# Designing a minibinder for a bacterial HPr domain

The binder covers a mostly helical face of the HPr domain of the multiphosphoryl transfer protein from *Escherichia coli* O157:H7, where a hydrophobic patch lies among polar and positively charged residues.

Target sequence: VLSAEFVVRNEHGLHARPGTMLVNTIKQFNSDITVTNLDGTGKPANGRSLMKVVALGVKKGHRLRFTAQGADAEQALKAIGDAIAAGLGEG

Starting design, 91 residues: PSRMERRYAEFRDWFKRIGEEELARIAEKAVREGGLSEEDVEKIKERLSKEFERLGEDDLAEALREEEDEGRDPEFLETVIKVVEVVRASQ

The two are predicted to dock like this:
């Protein structure tokens, strides 16, 4: 199981549009991926579920921990980090 | 009242505050019955999916229709309510 942490910089957090971009990135990979809002409840969410990801209540500056397990886990975490760094379509 | 009954009563009150009287009645029924029926879950999905579409959140509407319900566990409503809060804050 690989993990990585990234900070969301989006001015309005991980609302529906950036949430969709994140989930679509995750869906490109076969690994099992969870997302945890370290500045929220700390309860892991299924990264493939747009409802669960948006429900994390991620705001600007929040730290997210992703876990990935599977053959493409390293590639998945890199893509997720790149997408977050690029601003999830709000860049 | 049990922990579950308190949670559903909180959901009922929240729905009332935002003007969702039909959803409040469904939550009130869940208080009495100790959970949501499958029919009630579908009513919630239908009502809120239409509202998401009205707000331009088509991806969330589709995601809600496809969300796996958990039946008697209030986690479904907790997720839904948090998503609605995020959407309303972004309007």
């Amino acid at each position: 199981v690989l993990s990585a942490e990234f900070v969301v910089r989006n001015e309005h957090g991980l609302h529906a549009r950036p949430g969709t971009m994140l989930v679509n990135t995750i869906k490109q990979f076969n690994s099992d991926i969870t997302v945890t809002n370290l500045d929220g409840t700390g309860k892991p969410a299924n990264g493939r579920s747009l409802m669960k990801v948006v429900a994390l209540g991620v705001k600007k500056g929040h730290r997210l921990r992703f876990t990935a397990q599977g053959a493409d886990a390293e590639q998945a975490l890199k893509a997720i980090g790149d997408a977050i760094a690029a601003g999830l379509g709000e860049g | 009242p049990s922990r579950m009954e308190r949670r559903y009563a909180e959901f009922r009150d929240w729905f009332k505050r935002i003007g969702e009287e039909e959803l409040a009645r469904i939550a009130e029924k869940a208080v009495r019955e100790g959970g949501l029926s499958e029919e009630d879950v579908e009513k919630i999905k239908e009502r809120l999916s239409k509202e998401f579409e009205r707000l331009g959140e088509d991806d969330l509407a589709e995601a809600l229709r496809e969300e796996e319900d958990e039946g008697r566990d209030p986690e479904f409503l907790e997720t839904v309510i948090k998503v609605v809060e995020v959407v309303r804050a972004s309007q």

The binder's fourth and fifth helices rest on the target's Ala16, Leu50, Met51, Val54 and Ala55. Each round mutates the incumbent, the best design so far. All structures and binding changes come from a computer model's assessment of each variant, not from measurement.

## Round 1

Valine 31 goes to alanine, lysine 50 to glutamate and aspartate 59 to leucine. Only Asp59 reaches the target, grazing its Thr20 and Leu50. The variant ranks far lower. No reliable complex emerges, so contacts cannot say why.

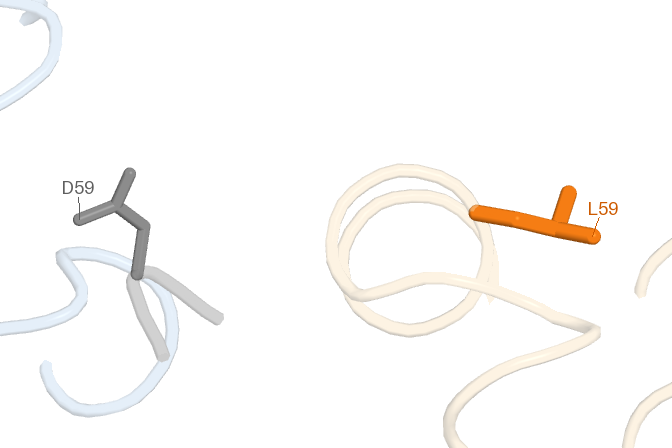
Aspartate 59 to leucine, with the old side chain gray and the new orange; target residues, blue in other close-ups, are too distant to appear. In every panel, a dashed line is a polar contact in that particular model; the text follows the consensus of the predictions, so the two can differ.

## Round 2

Glutamate 38 changes to serine, proline 74 to lysine, lysine 82 to aspartate and valine 83 to tryptophan. The last two touch target Ala55, and Val83 also meets Met51 and Val54. Predicted affinity falls sharply, and the binder's placement becomes uncertain. Tryptophan may be too large for valine's place.

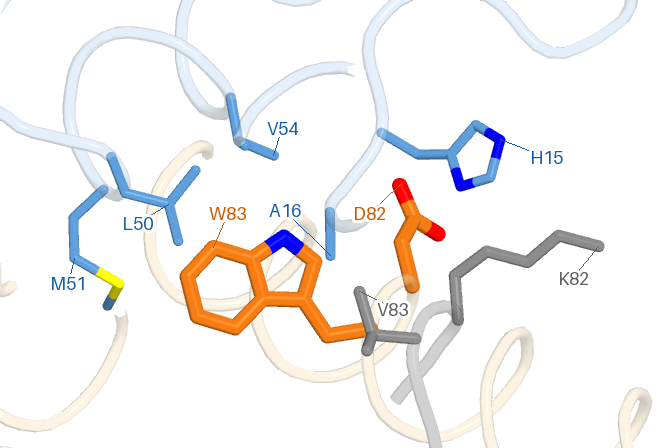
Valine 83 to tryptophan and lysine 82 to aspartate, with target Leu50, Met51 and Val54.

## Round 3

Glutamate 75, salt-bridged to target Lys43, goes to glutamine. Valine 83 to methionine and valine 86 to phenylalanine replace two neighbors of target Val54. Predicted binding is much weaker, with no dependable pose. The larger side chains might hold helix 5 off the target.

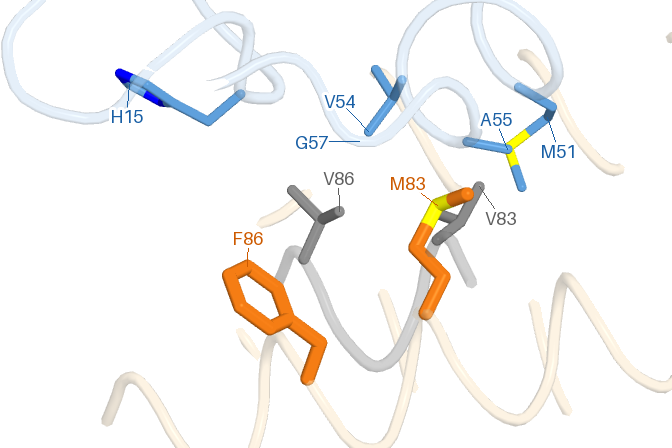
Valine 83 to methionine and valine 86 to phenylalanine, with target His15, Met51 and Val54.

## Round 4

Glutamate 57 to valine, glutamate 75 to tyrosine and lysine 82 to tryptophan alter residues beside target Ala16, Lys43 and Ala55, respectively. This design ranks far below the incumbent and docks unconvincingly. Removing two acids opposite a basic surface could contribute.

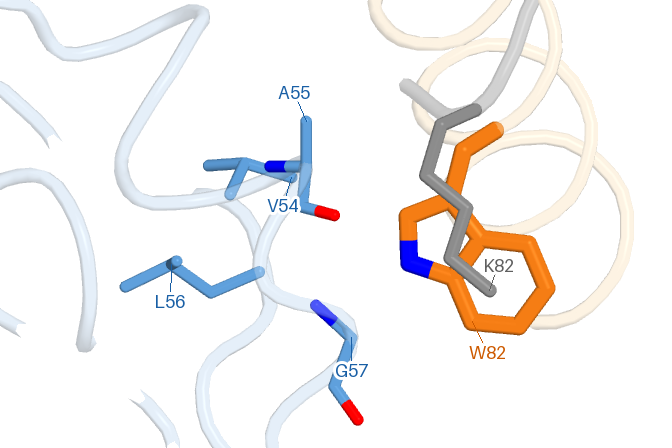
Lysine 82 to tryptophan, with target Val54 through Gly57.

## Round 5

Aspartate 59 goes to tyrosine, leucine 60 to tryptophan and valine 86 to isoleucine. Leu60 rests against target Ala16 and Leu50, and Val86 against target His15 and Val54. A much weaker binder is expected. Its pose is unresolved, though two new rings may crowd helix 4's contact surface.

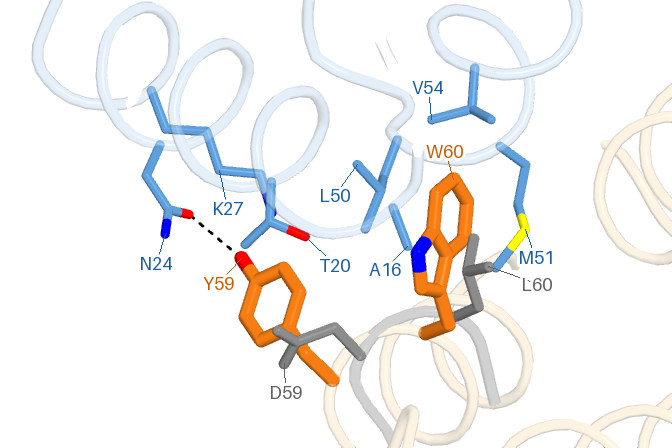
Leucine 60 to tryptophan and aspartate 59 to tyrosine, with target Ala16, Thr20 and Leu50.

## Round 6

The mutations are glutamate 75 to tyrosine, threonine 79 to tyrosine and valine 83 to arginine. Thr79 and Val83 both touch target Met51. Predicted affinity falls steeply. The binder shifts: its Arg83 keeps Met51 but loses target Val54 and Ala55, and its Leu60 leaves target Ala16 and Leu50. A long, charged side chain probably suits this hydrophobic patch poorly.

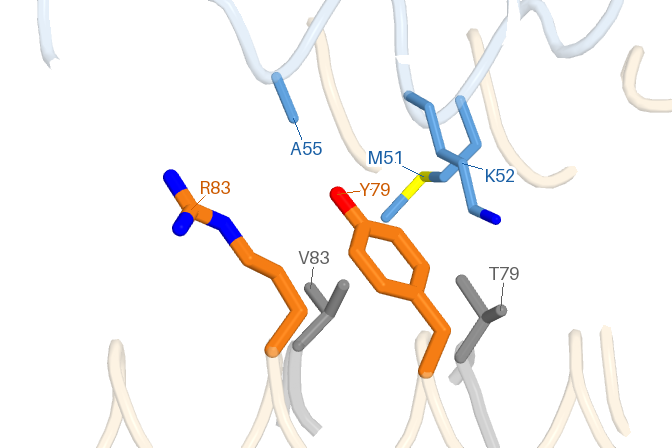
Threonine 79 to tyrosine and valine 83 to arginine, with target Met51, Lys52 and Ala55.

## Round 7

Alanine 30 goes to glycine, aspartate 59 to glutamate and threonine 79, which lies against target Met51 and Lys52, to isoleucine. The variant ranks lower. Ile79 keeps both partners and Glu59 hydrogen-bonds to target Thr20, while binder Val86 loses target His15. Glycine may loosen helix 2, but the cause is not isolated.

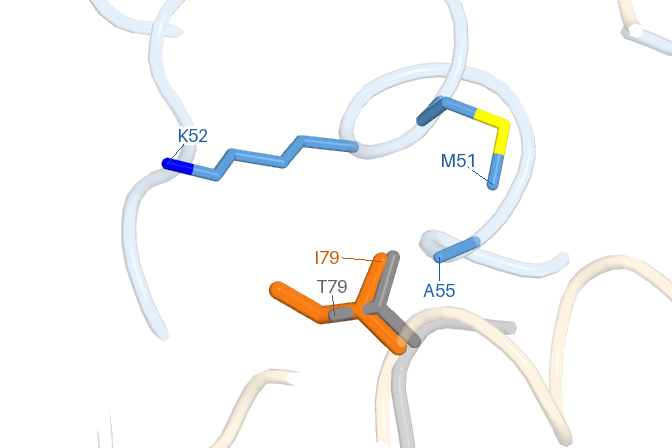
Threonine 79 to isoleucine, with target Met51, Lys52 and Ala55.

## Round 8

Arginine 7 changes to lysine, threonine 79 to phenylalanine and lysine 82 to aspartate. The latter two cover target Met51, Lys52 and Ala55 between them. Predicted binding is far weaker, without a trustworthy pose. As in round 6, a ring at 79 may be too bulky.

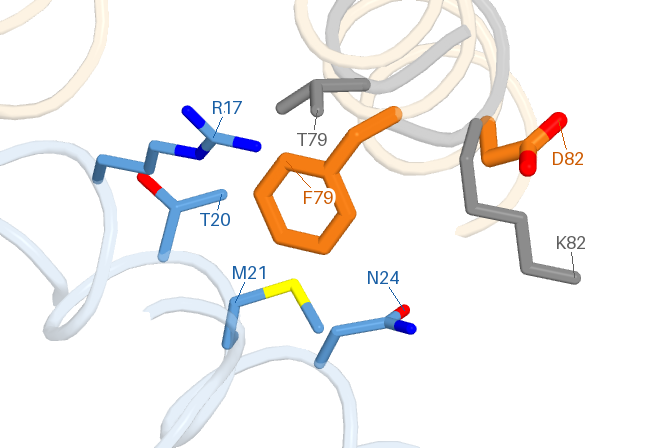
Threonine 79 to phenylalanine and lysine 82 to aspartate, with target Arg17, Thr20 and Met21.

## Round 9

Methionine 4 goes to arginine, aspartate 59 to leucine and serine 90 to leucine. Of these, only Asp59 even brushes the target. Predicted affinity rises, making this the incumbent. Leu59 settles against target Arg17 and Thr20, and Leu90 against target His12 and His15, although binder Val86 loses His15. Leucine can cover histidine rings and the carbon portions of polar side chains, so the pair plausibly widens the interface.

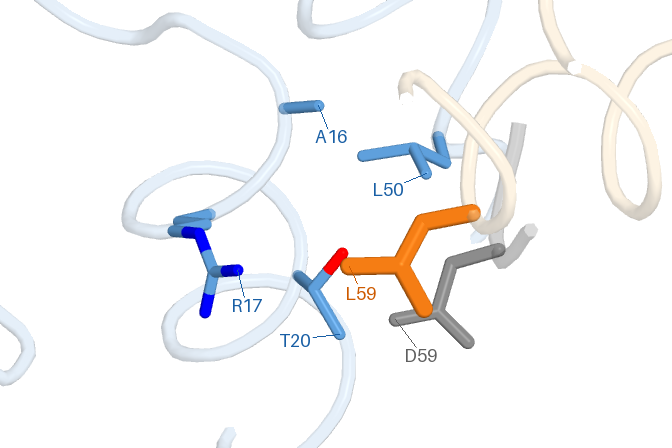
Aspartate 59 to leucine, with target Ala16, Arg17, Thr20 and Leu50.

## Round 10

Leucine 60 goes to phenylalanine, glutamate 67 to leucine, glutamate 75 to tyrosine and lysine 82 to phenylalanine. Glu67 hydrogen-bonds to target Ser49 and forms a salt bridge with target Lys52. The result ranks far lower and cannot be placed reliably. Leucine can make neither polar bond, which is one likely cost.

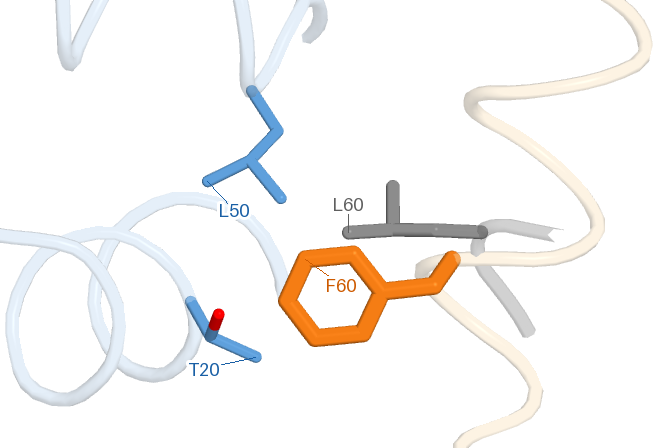
Leucine 60 to phenylalanine, with target Thr20 and Leu50.

## Round 11

Arginine 3 to glutamate, glutamate 20 to glutamine and glycine 71 to asparagine all change residues outside the interface. Predicted binding is weaker. Asn71 skims target Lys52, binder Ala63 loses target Met51, and contacts with target Lys43 and His15 return. These mixed changes offer no clear explanation.

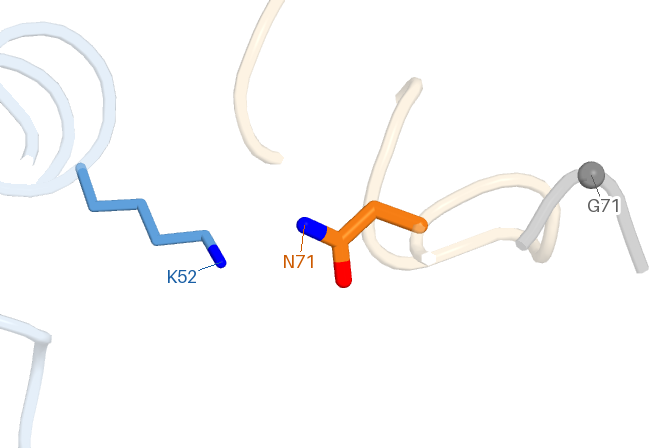
Glycine 71 to asparagine, with target Lys52.

## Round 12

Glutamate 53 goes to lysine, glutamate 75 to aspartate and valine 83, seated on the hydrophobic patch, to arginine. Predicted affinity falls a long way. Arg83 hydrogen-bonds to the backbone of target Val54, but binder Ala63, Leu64 and Glu67 all lose target Met51. The new bond apparently cannot offset the rearranged packing.

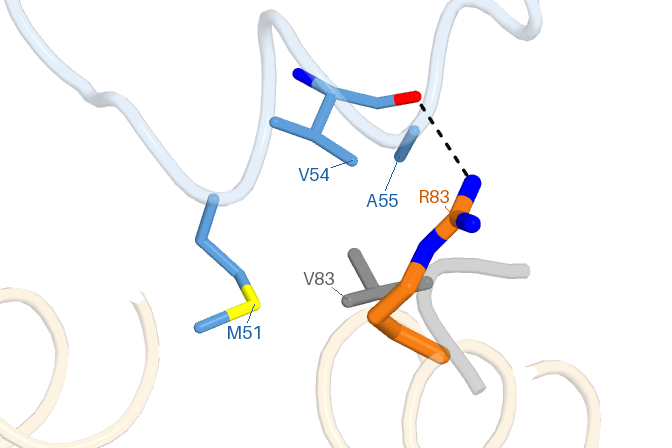
Valine 83 to arginine, with target Met51, Val54 and Ala55.

## Round 13

Glutamate 75, now just grazing target Lys43 and Lys52, goes to aspartate. Over target Ala55, lysine 82 goes to aspartate and valine 83 to tryptophan. This is expected to be a far weaker binder. No clear pose results, and bulk at 83 is again a suspect.

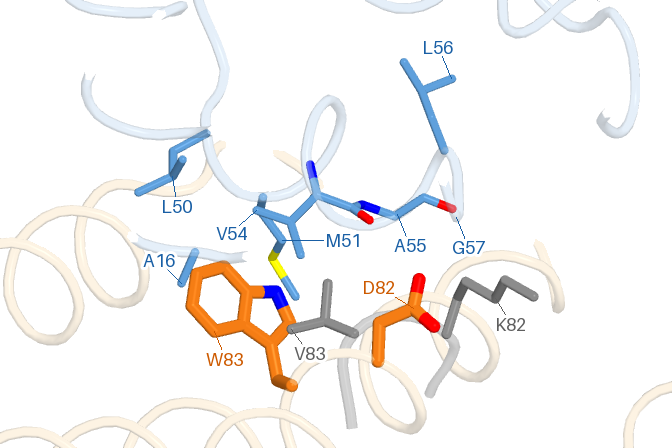
Valine 83 to tryptophan and lysine 82 to aspartate, with target Met51, Val54 and Ala55.

## Round 14

Arginine 54 changes to lysine, proline 74 to valine and lysine 82 to aspartate. Only Lys82 touches the target, at Ala55. Predicted binding is about the same, and the incumbent stays. Asp82 keeps that contact, suggesting that its companion mutations drove the earlier losses.

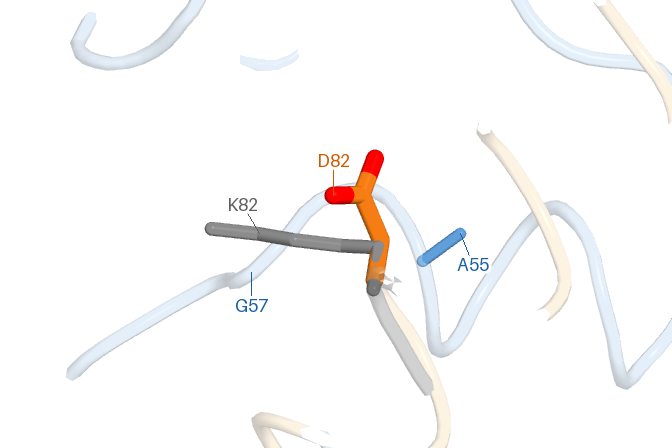
Lysine 82 to aspartate, with target Ala55 and Gly57.

## Round 15

Leucine 59 goes to tyrosine, glutamate 75 to aspartate, threonine 79 to lysine and lysine 82 to aspartate. Leu59 touches target Arg17 and Thr20, and Thr79 touches target Met51 and Lys52. The design ranks much lower, its pose in doubt. Lys79 might repel target Lys52, or Tyr59 might not fit.

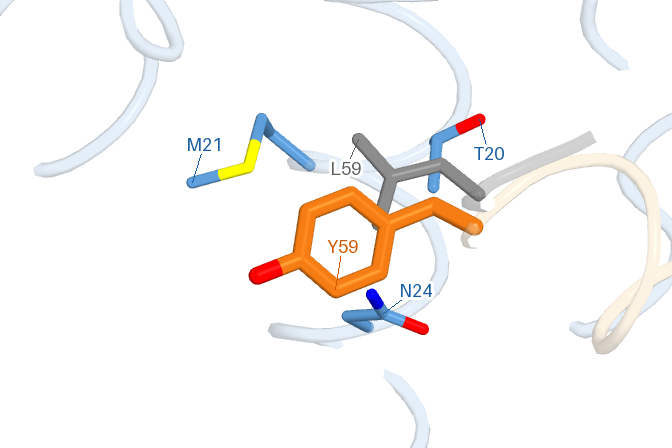
Leucine 59 to tyrosine, with target Thr20, Met21 and Asn24.

## Round 16

Valine 31 goes to alanine, glutamate 51 to tyrosine, glutamate 68 to serine and proline 74 to valine. None has a lasting target contact. Predicted binding is stronger, and all four carry forward. Ser68 brushes target Lys52, binder Glu75 regains its salt bridge to target Lys43, and binder Val80 reaches target Met51. The benefit may be indirect, through how helix 5 sits.

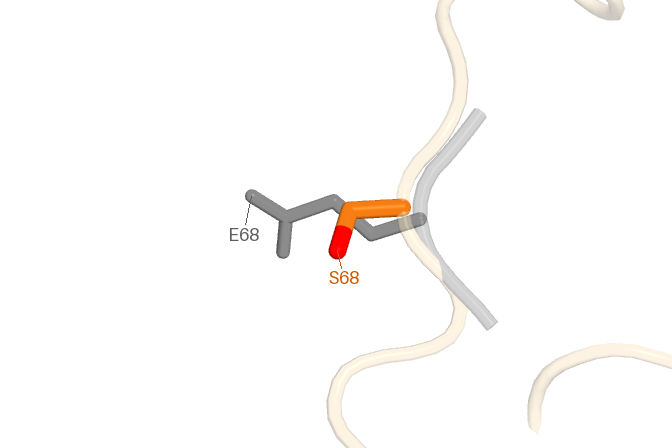
Glutamate 68 to serine, with no target residue near enough to draw.

## Round 17

Glutamate 21 to aspartate, leucine 23 to alanine and arginine 72 to glycine also lie off the interface. The variant ranks slightly higher and becomes the incumbent. The new residues stay clear of the target, and binder Glu75 and Val80 lose the contacts just gained, leaving the small improvement unexplained.

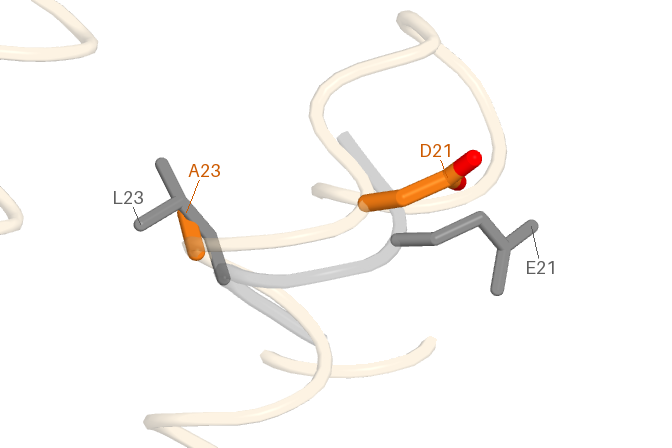
Glutamate 21 to aspartate and leucine 23 to alanine, with no target residue in range.

## What the target wants

The best design combines rounds 9, 16 and 17. It ranks far higher than the start, with a confidently predicted interface.

Final sequence: PSRRERRYAEFRDWFKRIGEDEAARIAEKAAREGGLSEEDVEKIKERLSKYFERLGEDLLAEALREESDEGGDVEFLETVIKVVEVVRALQ

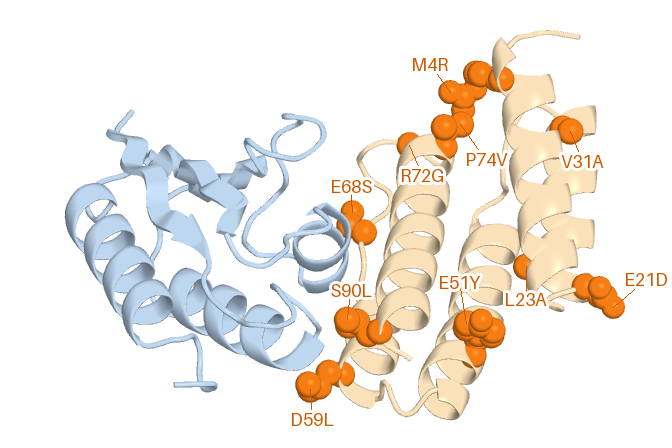
The final complex, with the target pale blue, the binder pale orange and mutated side chains as orange spheres.

The predictions favor close, largely hydrophobic packing around target Met51, supplied by binder Phe52, Ala63, Leu64, Thr79 and Val83, with Leu60 covering target Ala16 and Leu50 and Val86 covering target Val54. Binder Glu67 provides an acidic partner for target Ser49 and Lys52.

At the edges, they favor leucines at binder positions 59 and 90, which finish against target Ala16 and Arg17, and His12 and His15, respectively. These arrive together with a third mutation, so neither earns sole credit. Context matters too: Leu59 and Ala31 both belong to the best design, yet also to the far lower-ranked variant of round 1.

Binder position 82 appears to tolerate either charge, and the salt bridge to target Lys43 seems dispensable. The clearest thing to avoid is enlarging binder Val83, since every variant with methionine, tryptophan or arginine there ranks far lower. Aromatics at 59, 60, 79 or 86, lysine at 79 and losing Glu67 also accompany large predicted losses, though always alongside other mutations.